Client: The target is a STAS/SEC14 domain-containing protein from Pontibacter, possibly just one domain of it: MAPNIPNYLVVDVIHEENLLRTAWLRSVNSQEYREGLNVIRQLIREQHIRLWLSDSRQLAHVTFEDQRWILKEIIPLLVESSLRRVARVVNPDVFSYISFENMMSKAQESYSLEGYMEQFTSEETALGWLRMD

The starting minibinder is: SREARIRELERELARLADQLFKLLYRYDRVIEMLTRGGGDDYDELMEEYRDLKRKMKKRVKQITKVMKELEEEEELARRERQ

Folding the sequences together gives this model.
Amino acid sequence: MAPNIPNYLVVDVIHEENLLRTAWLRSVNSQEYREGLNVIRQLIREQHIRLWLSDSRQLAHVTFEDQRWILKEIIPLLVESSLRRVARVVNPDVFSYISFENMMSKAQESYSLEGYMEQFTSEETALGWLRMD
Amino acid sequence: SREARIRELERELARLADQLFKLLYRYDRVIEMLTRGGGDDYDELMEEYRDLKRKMKKRVKQITKVMKELEEEEELARRERQ
Repeated sequence: MAPNIPNYLVVDVIHEENLLRTAWLRSVNSQEYREGLNVIRQLIREQHIRLWLSDSRQLAHVTFEDQRWILKEIIPLLVESSLRRVARVVNPDVFSYISFENMMSKAQESYSLEGYMEQFTSEETALGWLRMD
Repeated sequence: SREARIRELERELARLADQLFKLLYRYDRVIEMLTRGGGDDYDELMEEYRDLKRKMKKRVKQITKVMKELEEEEELARRERQ
């Protein structure tokens, strides 16, 4: 169990679906971003989460170094976990959207990730996709 | 000129971004229809879903290229002012 949820992150576990909902409440710096992702990774492992809805509409552009850290330290652990799908809810910001898509393309060089992570502009659509068979 | 090239790249980026987000809007709607029970047109919706993914991937690649060119031109412009 994570000791504390940071004040910039909301976490809700829907146990009957093994679904984790997270929401970033503001833009964060690199230290906060990495701290929050580590908390989420720990929750996914400990609670056997299969579906992750990440409301990222409040996040600003992440740095190149943070993306490399995610690819190296987070993605391998998520792929090894019970996690089957990730839906990221974003505002239509071209830099953020492209940055995330390019990170996923890079991850796909090492992992089979087709249909694993998708980006959406609404929470309702994202939840629908996560719940698709 | 370098400034004219930067403006050209900015216009191209805006055009491509507009195209991408129109595709993303349609993508969201196709997913909505699939999740609410696609019924008799499930196969057709799945084909559109796959086609949209392909088109969006193409736009991501084009935008990435424009962003890289823009960053390089802006860096050169800064150096030339010094």

Consultant: All structures and binding changes here are computed predictions, not laboratory measurements.

Client: The first round mutates the binder's threonine 35 to aspartate. What happens?

Consultant: Predicted binding is about the same, so the starting design remains the reference. On the binder's first helix, Thr35 touches the target's Gly128 and Met132, while aspartate reaches only Gly128. Binder Tyr27 also loses its hydrogen bond to target Glu118, at no evident cost.

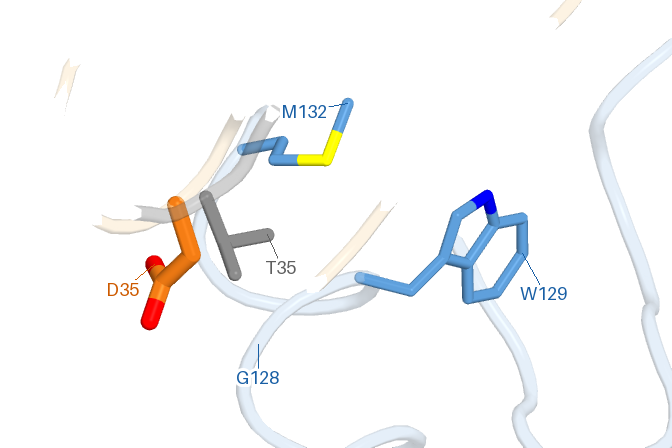
Threonine 35 to aspartate near target Gly128 and Met132, with the old side chain gray, the new one orange and target residues blue. The close-ups each come from a single predicted structure, whose polar contacts are dashed; the discussion ignores those that don't recur across predictions.

Client: What about aspartate 28 to methionine with threonine 64 to leucine?

Consultant: That pair is predicted to bind far more weakly. Asp28 hydrogen-bonds to target Thr121, including its backbone, and Thr64, on the second helix, to target Asn102. The greasy replacements touch those partners without the bonds, and the binder shifts, pulling its Phe21 off target Pro92 and Asp93. Either mutation could be responsible.

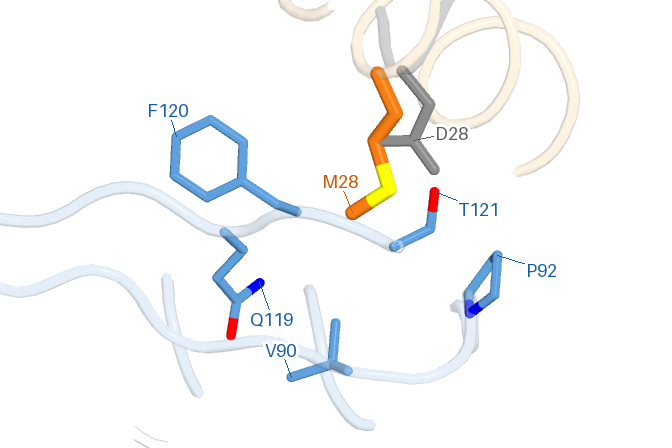
Aspartate 28 to methionine near target Gln119 and Thr121, with the old binder laid onto the new pose.

Client: And leucine 20 to methionine plus phenylalanine 21 to methionine?

Consultant: The prediction is weaker binding. Met20 keeps leucine's contact with target Tyr97 and adds Val94, while Met21 keeps target Pro92 and Val94 but loses Asp93. Flexible chains may fill this patch less snugly than a branched leucine and a flat ring.

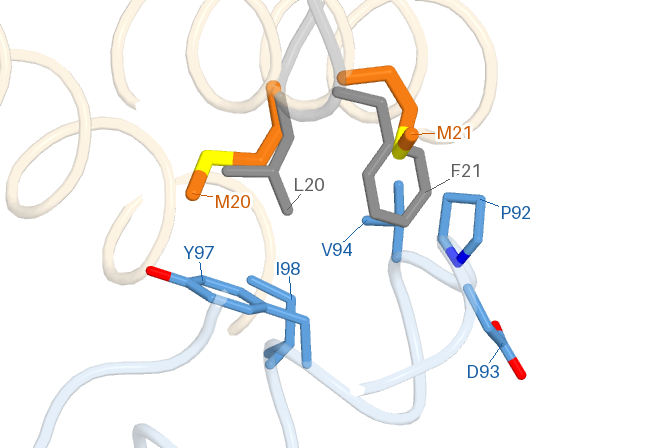
Leucine 20 and phenylalanine 21, each to methionine, beside target Pro92, Val94 and Tyr97.

Client: How does methionine 67 to isoleucine fare?

Consultant: It makes no real difference to predicted binding. From the second helix, Met67 lies against the target's hydrophobic Val94, Phe95 and Ile98. The shorter isoleucine reaches only Phe95, which apparently suffices.

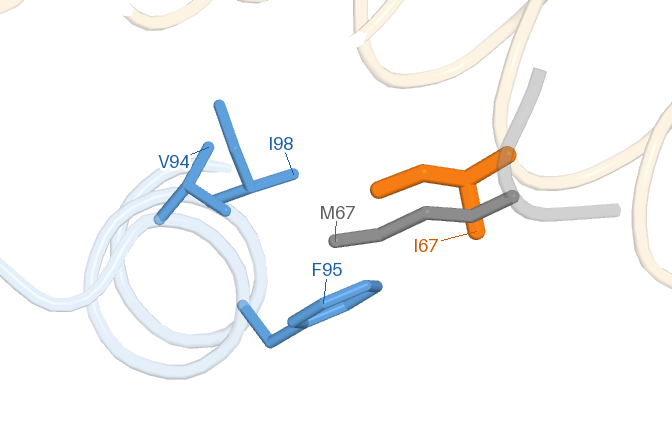
Methionine 67 to isoleucine beside target Val94, Phe95 and Ile98.

Client: Suppose we mutate aspartate 28 to tyrosine and isoleucine 31 to tyrosine?

Consultant: The design is expected to bind more weakly. Tyr28 touches target Thr121 and its neighbors but loses aspartate's hydrogen bonds. Tyr31 swaps isoleucine's nonpolar contacts with target Thr125, Trp129 and Met132 for contact with Phe120 and a hydrogen bond to Trp129. The binder shifts, suggesting that the rings together are too bulky.

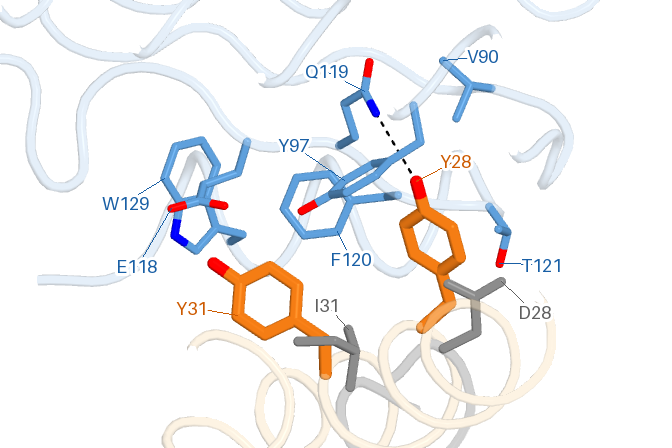
Aspartate 28 and isoleucine 31, each to tyrosine, near target Phe120, Thr121 and Trp129, with the old binder laid onto the new pose.

Client: What does glutamate 32 to isoleucine do?

Consultant: This one is predicted to bind more tightly and becomes the reference. Glu32, on the first helix, puts a negative charge close to the target's negative Glu124. Isoleucine instead rests against Glu124 and Thr125, so the gain probably comes from replacing repulsion with close packing.

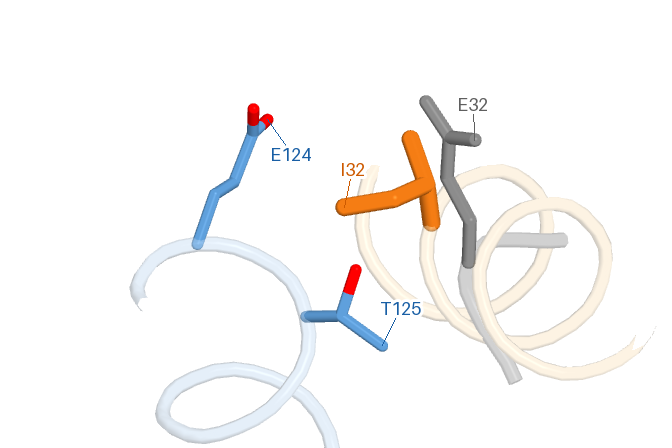
Glutamate 32 to isoleucine beside target Glu124 and Thr125.

Client: On that reference, how about leucine 20 to arginine with methionine 67 to phenylalanine?

Consultant: Predicted binding is much weaker. The complex cannot be modelled reliably, so the new contacts are unknown. Both original residues meet the target's hydrophobic stretch from Val94 to Ile98, where a charge or a rigid ring might fit poorly.

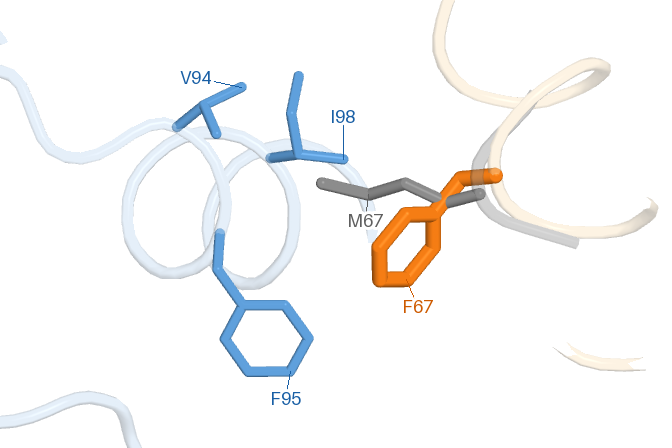
Methionine 67 to phenylalanine near target Val94, Phe95 and Ile98, with the variant laid onto the earlier design's pose.

Client: And methionine 67 to isoleucine, now that Ile32 is present?

Consultant: Again, predicted binding hardly moves. Isoleucine keeps target Phe95 and gives up Val94 and Ile98, while binder Leu13 now also touches Phe95.

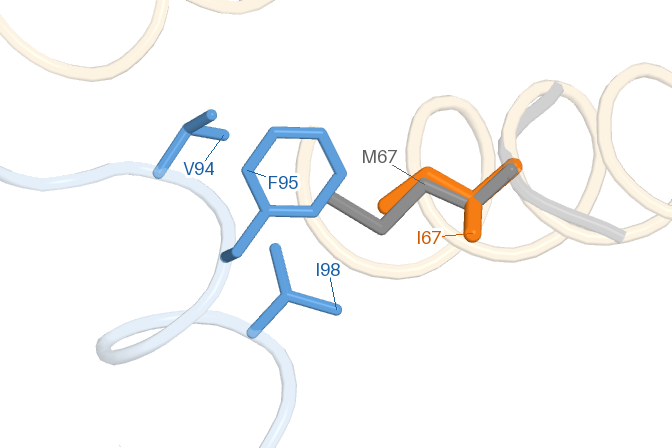
Methionine 67 to isoleucine near target Val94, Phe95 and Ile98.

Client: What if isoleucine 31 to valine accompanies methionine 67 to isoleucine?

Consultant: The pair is expected to bind about as well as the reference. Valine, though smaller, keeps the contacts Ile31 makes here with target Phe120, Thr125 and Trp129. Ile67 again touches only target Phe95.

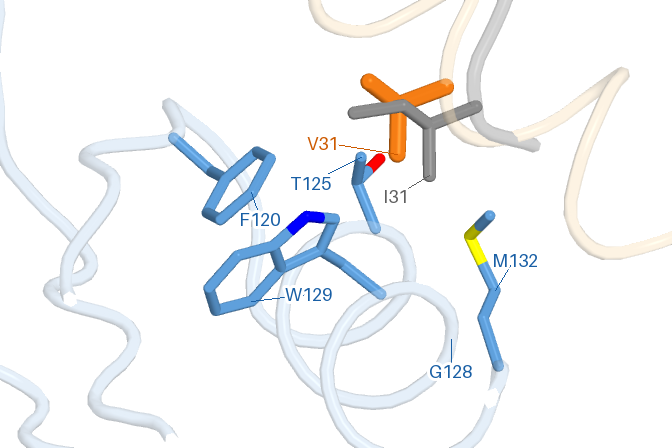
Isoleucine 31 to valine among target Phe120, Thr125 and Trp129.

Client: How about phenylalanine 21 to tryptophan and aspartate 28 to asparagine?

Consultant: No appreciable change in binding is predicted. Tryptophan keeps the ring's contacts with target Pro92, Asp93 and Val94 and adds Tyr97. Asparagine preserves the hydrogen bond to target Thr121 and adds another to Thr125. The chemistry stays similar, and the extra contacts bring no clear benefit.

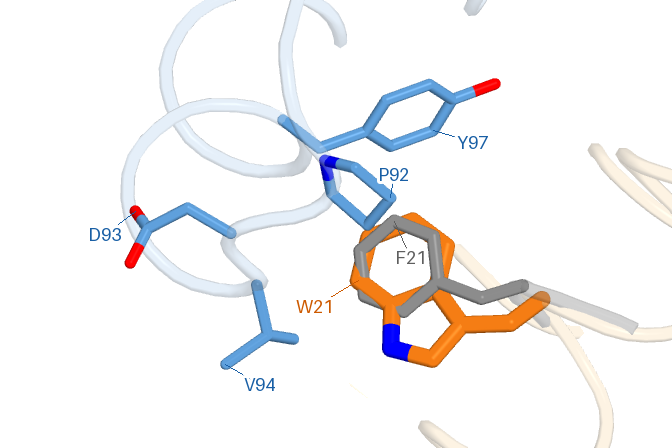
Phenylalanine 21 to tryptophan beside target Pro92, Asp93, Val94 and Tyr97.

Client: What comes of glutamate 71 to methionine?

Consultant: Binding is predicted to stay level. Neither side chain at this second-helix position makes lasting contact with the target, which probably explains it.

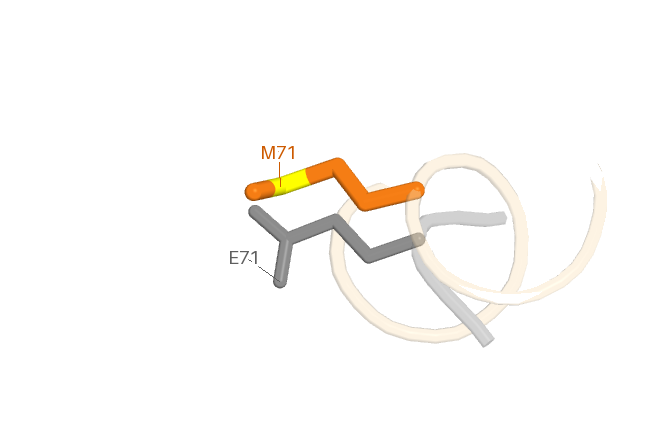
Glutamate 71 to methionine, with no target residue close enough to draw.

Client: And aspartate 28 to serine with isoleucine 63 to phenylalanine?

Consultant: Predicted binding is essentially unchanged. Serine still touches target Thr125 but drops the hydrogen bond to Thr121, so that bond looks dispensable. On the second helix, Phe63 adds target Phe95 to isoleucine's contacts with Val94 and Ile98, while binder Met67 loses Val94 and Ile98. Gains and losses may cancel.

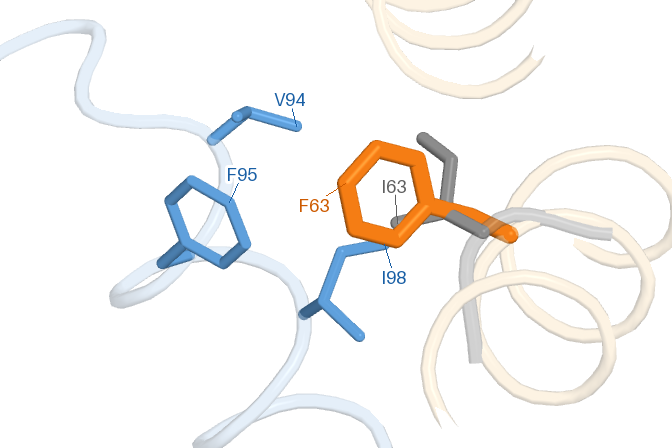
Isoleucine 63 to phenylalanine against target Val94, Phe95 and Ile98.

Client: What does isoleucine 31 to valine do alone?

Consultant: It matches the reference in predicted binding. Valine retains target Phe120, Thr125 and Trp129, so either branched side chain seems to suit this largely nonpolar site.

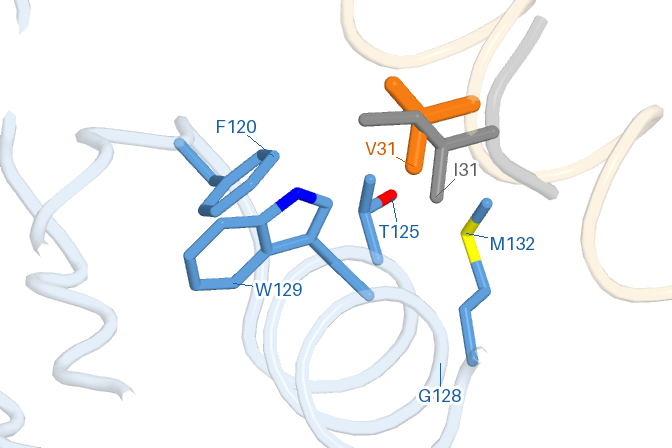
Isoleucine 31 to valine beside target Phe120, Thr125 and Trp129.

Client: Now leucine 20 to asparagine with methionine 67 to leucine?

Consultant: Far weaker binding is predicted. Polar Asn20 only grazes target Tyr97, which leucine lies against, and Leu67 keeps just target Phe95. Isoleucine at 67 gives up the same contacts harmlessly, so position 20 is the likelier cause, though it is not changed alone.

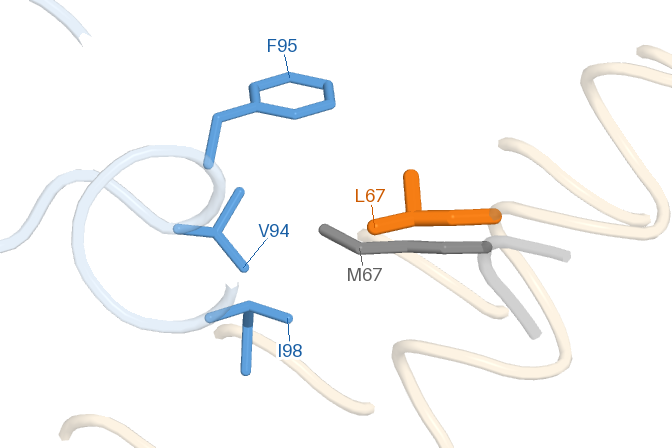
Methionine 67 to leucine near target Val94, Phe95 and Ile98.

Client: What about phenylalanine 21 to glutamine and isoleucine 32 to methionine?

Consultant: The variant is modelled to bind more weakly. Glutamine trades the ring's packing against target Pro92, Asp93 and Val94 for a hydrogen bond to the Pro92 backbone. Met32 only brushes target Glu124 and Thr125, which isoleucine touches steadily. Lost packing at either site could explain the drop.

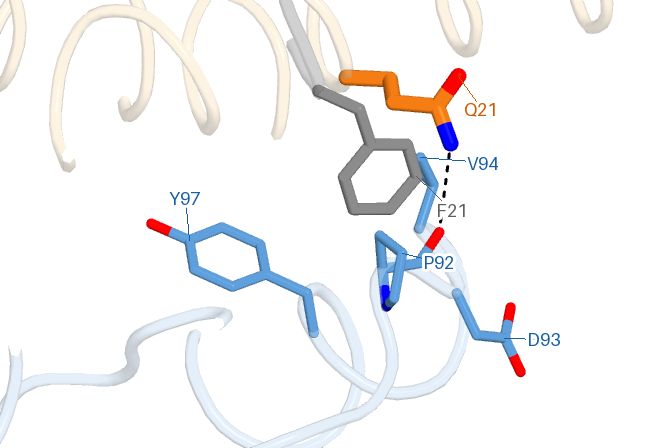
Phenylalanine 21 to glutamine near target Pro92, Asp93 and Val94.

Client: And lysine 68 to glutamate?

Consultant: Predicted binding holds steady. This second-helix position has no stable target contact before or after, so even reversing its charge seems immaterial.

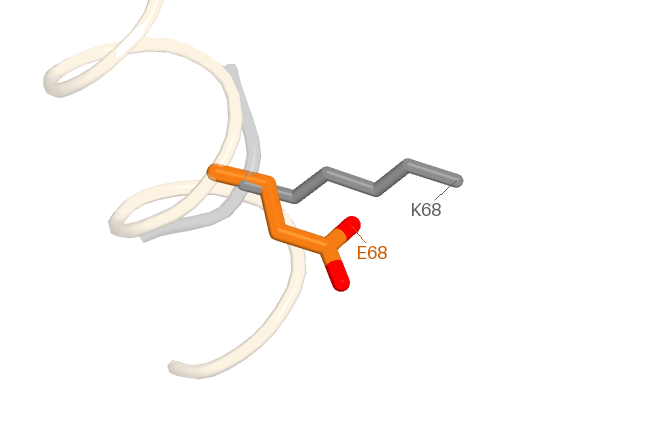
Lysine 68 to glutamate, with no target residue near enough to draw.

Client: How does tyrosine 27 to arginine fare with threonine 35 to aspartate?

Consultant: The pair is predicted to bind more tightly and becomes the reference. On the first helix, arginine keeps tyrosine's contact with target Phe120, and adds a salt bridge to Glu118 and a hydrogen bond to the Gln119 backbone. Asp35 touches target Gly128, as threonine does. Binder Ile31 and Met46 gain target Met132, while Asp28 loses its bond to target Thr121. Asp35 alone is neutral in the starting design, so arginine probably drives the gain, but it is never tried alone.

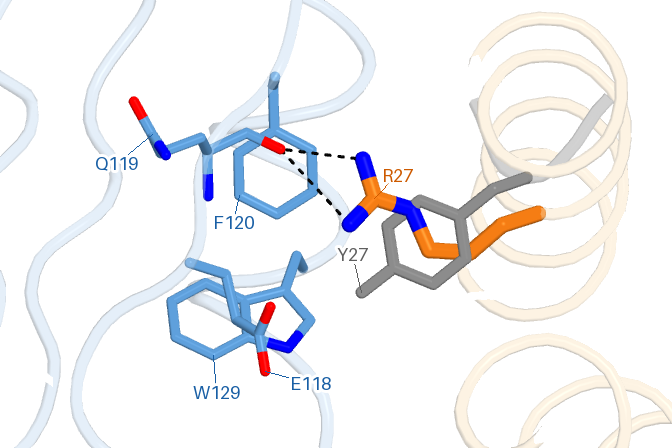
Tyrosine 27 to arginine beside target Glu118, Gln119 and Phe120.

Client: Which design is best overall?

Consultant: The one carrying tyrosine 27 to arginine, glutamate 32 to isoleucine and threonine 35 to aspartate. It is predicted to bind far more tightly than the start, with a confidently modelled interface.

Its sequence is: SREARIRELERELARLADQLFKLLYRRDRVIIMLDRGGGDDYDELMEEYRDLKRKMKKRVKQITKVMKELEEEEELARRERQ

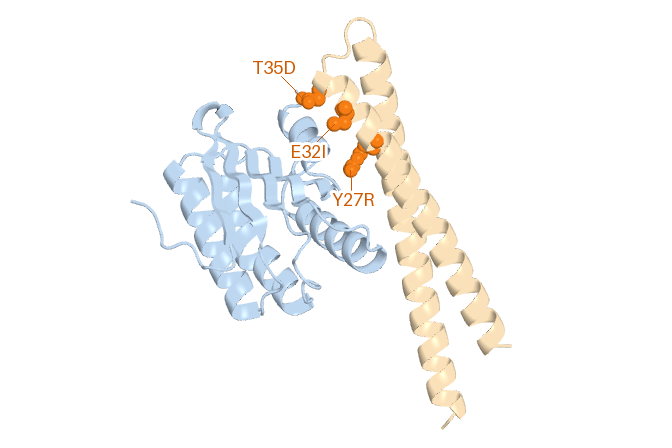
The whole final complex, with the target pale blue, the binder pale orange and side chains that differ from the start as orange spheres.

Client: So what does this target want from a binder?

Consultant: The predictions favor nonpolar cover for the target's Val94, Phe95, Tyr97 and Ile98: leucine at binder position 20, an aromatic ring at 21, and hydrophobic side chains at 63 and 67. Isoleucine or valine at 31 suits target Phe120, Thr125 and Trp129.

They also favor respecting the target's negative charges. Binder Arg27 and Lys53 pair with Glu118, and binder Arg36 with Glu124, beside which position 32 does better as isoleucine than glutamate. Small polar residues suit 28, and Thr64 supplies a hydrogen bond to target Asn102.

Avoid a negative charge at 32 and, more tentatively because the evidence comes from paired mutations, polar residues at 20 or 21, large ones at 28 and tyrosine at 31.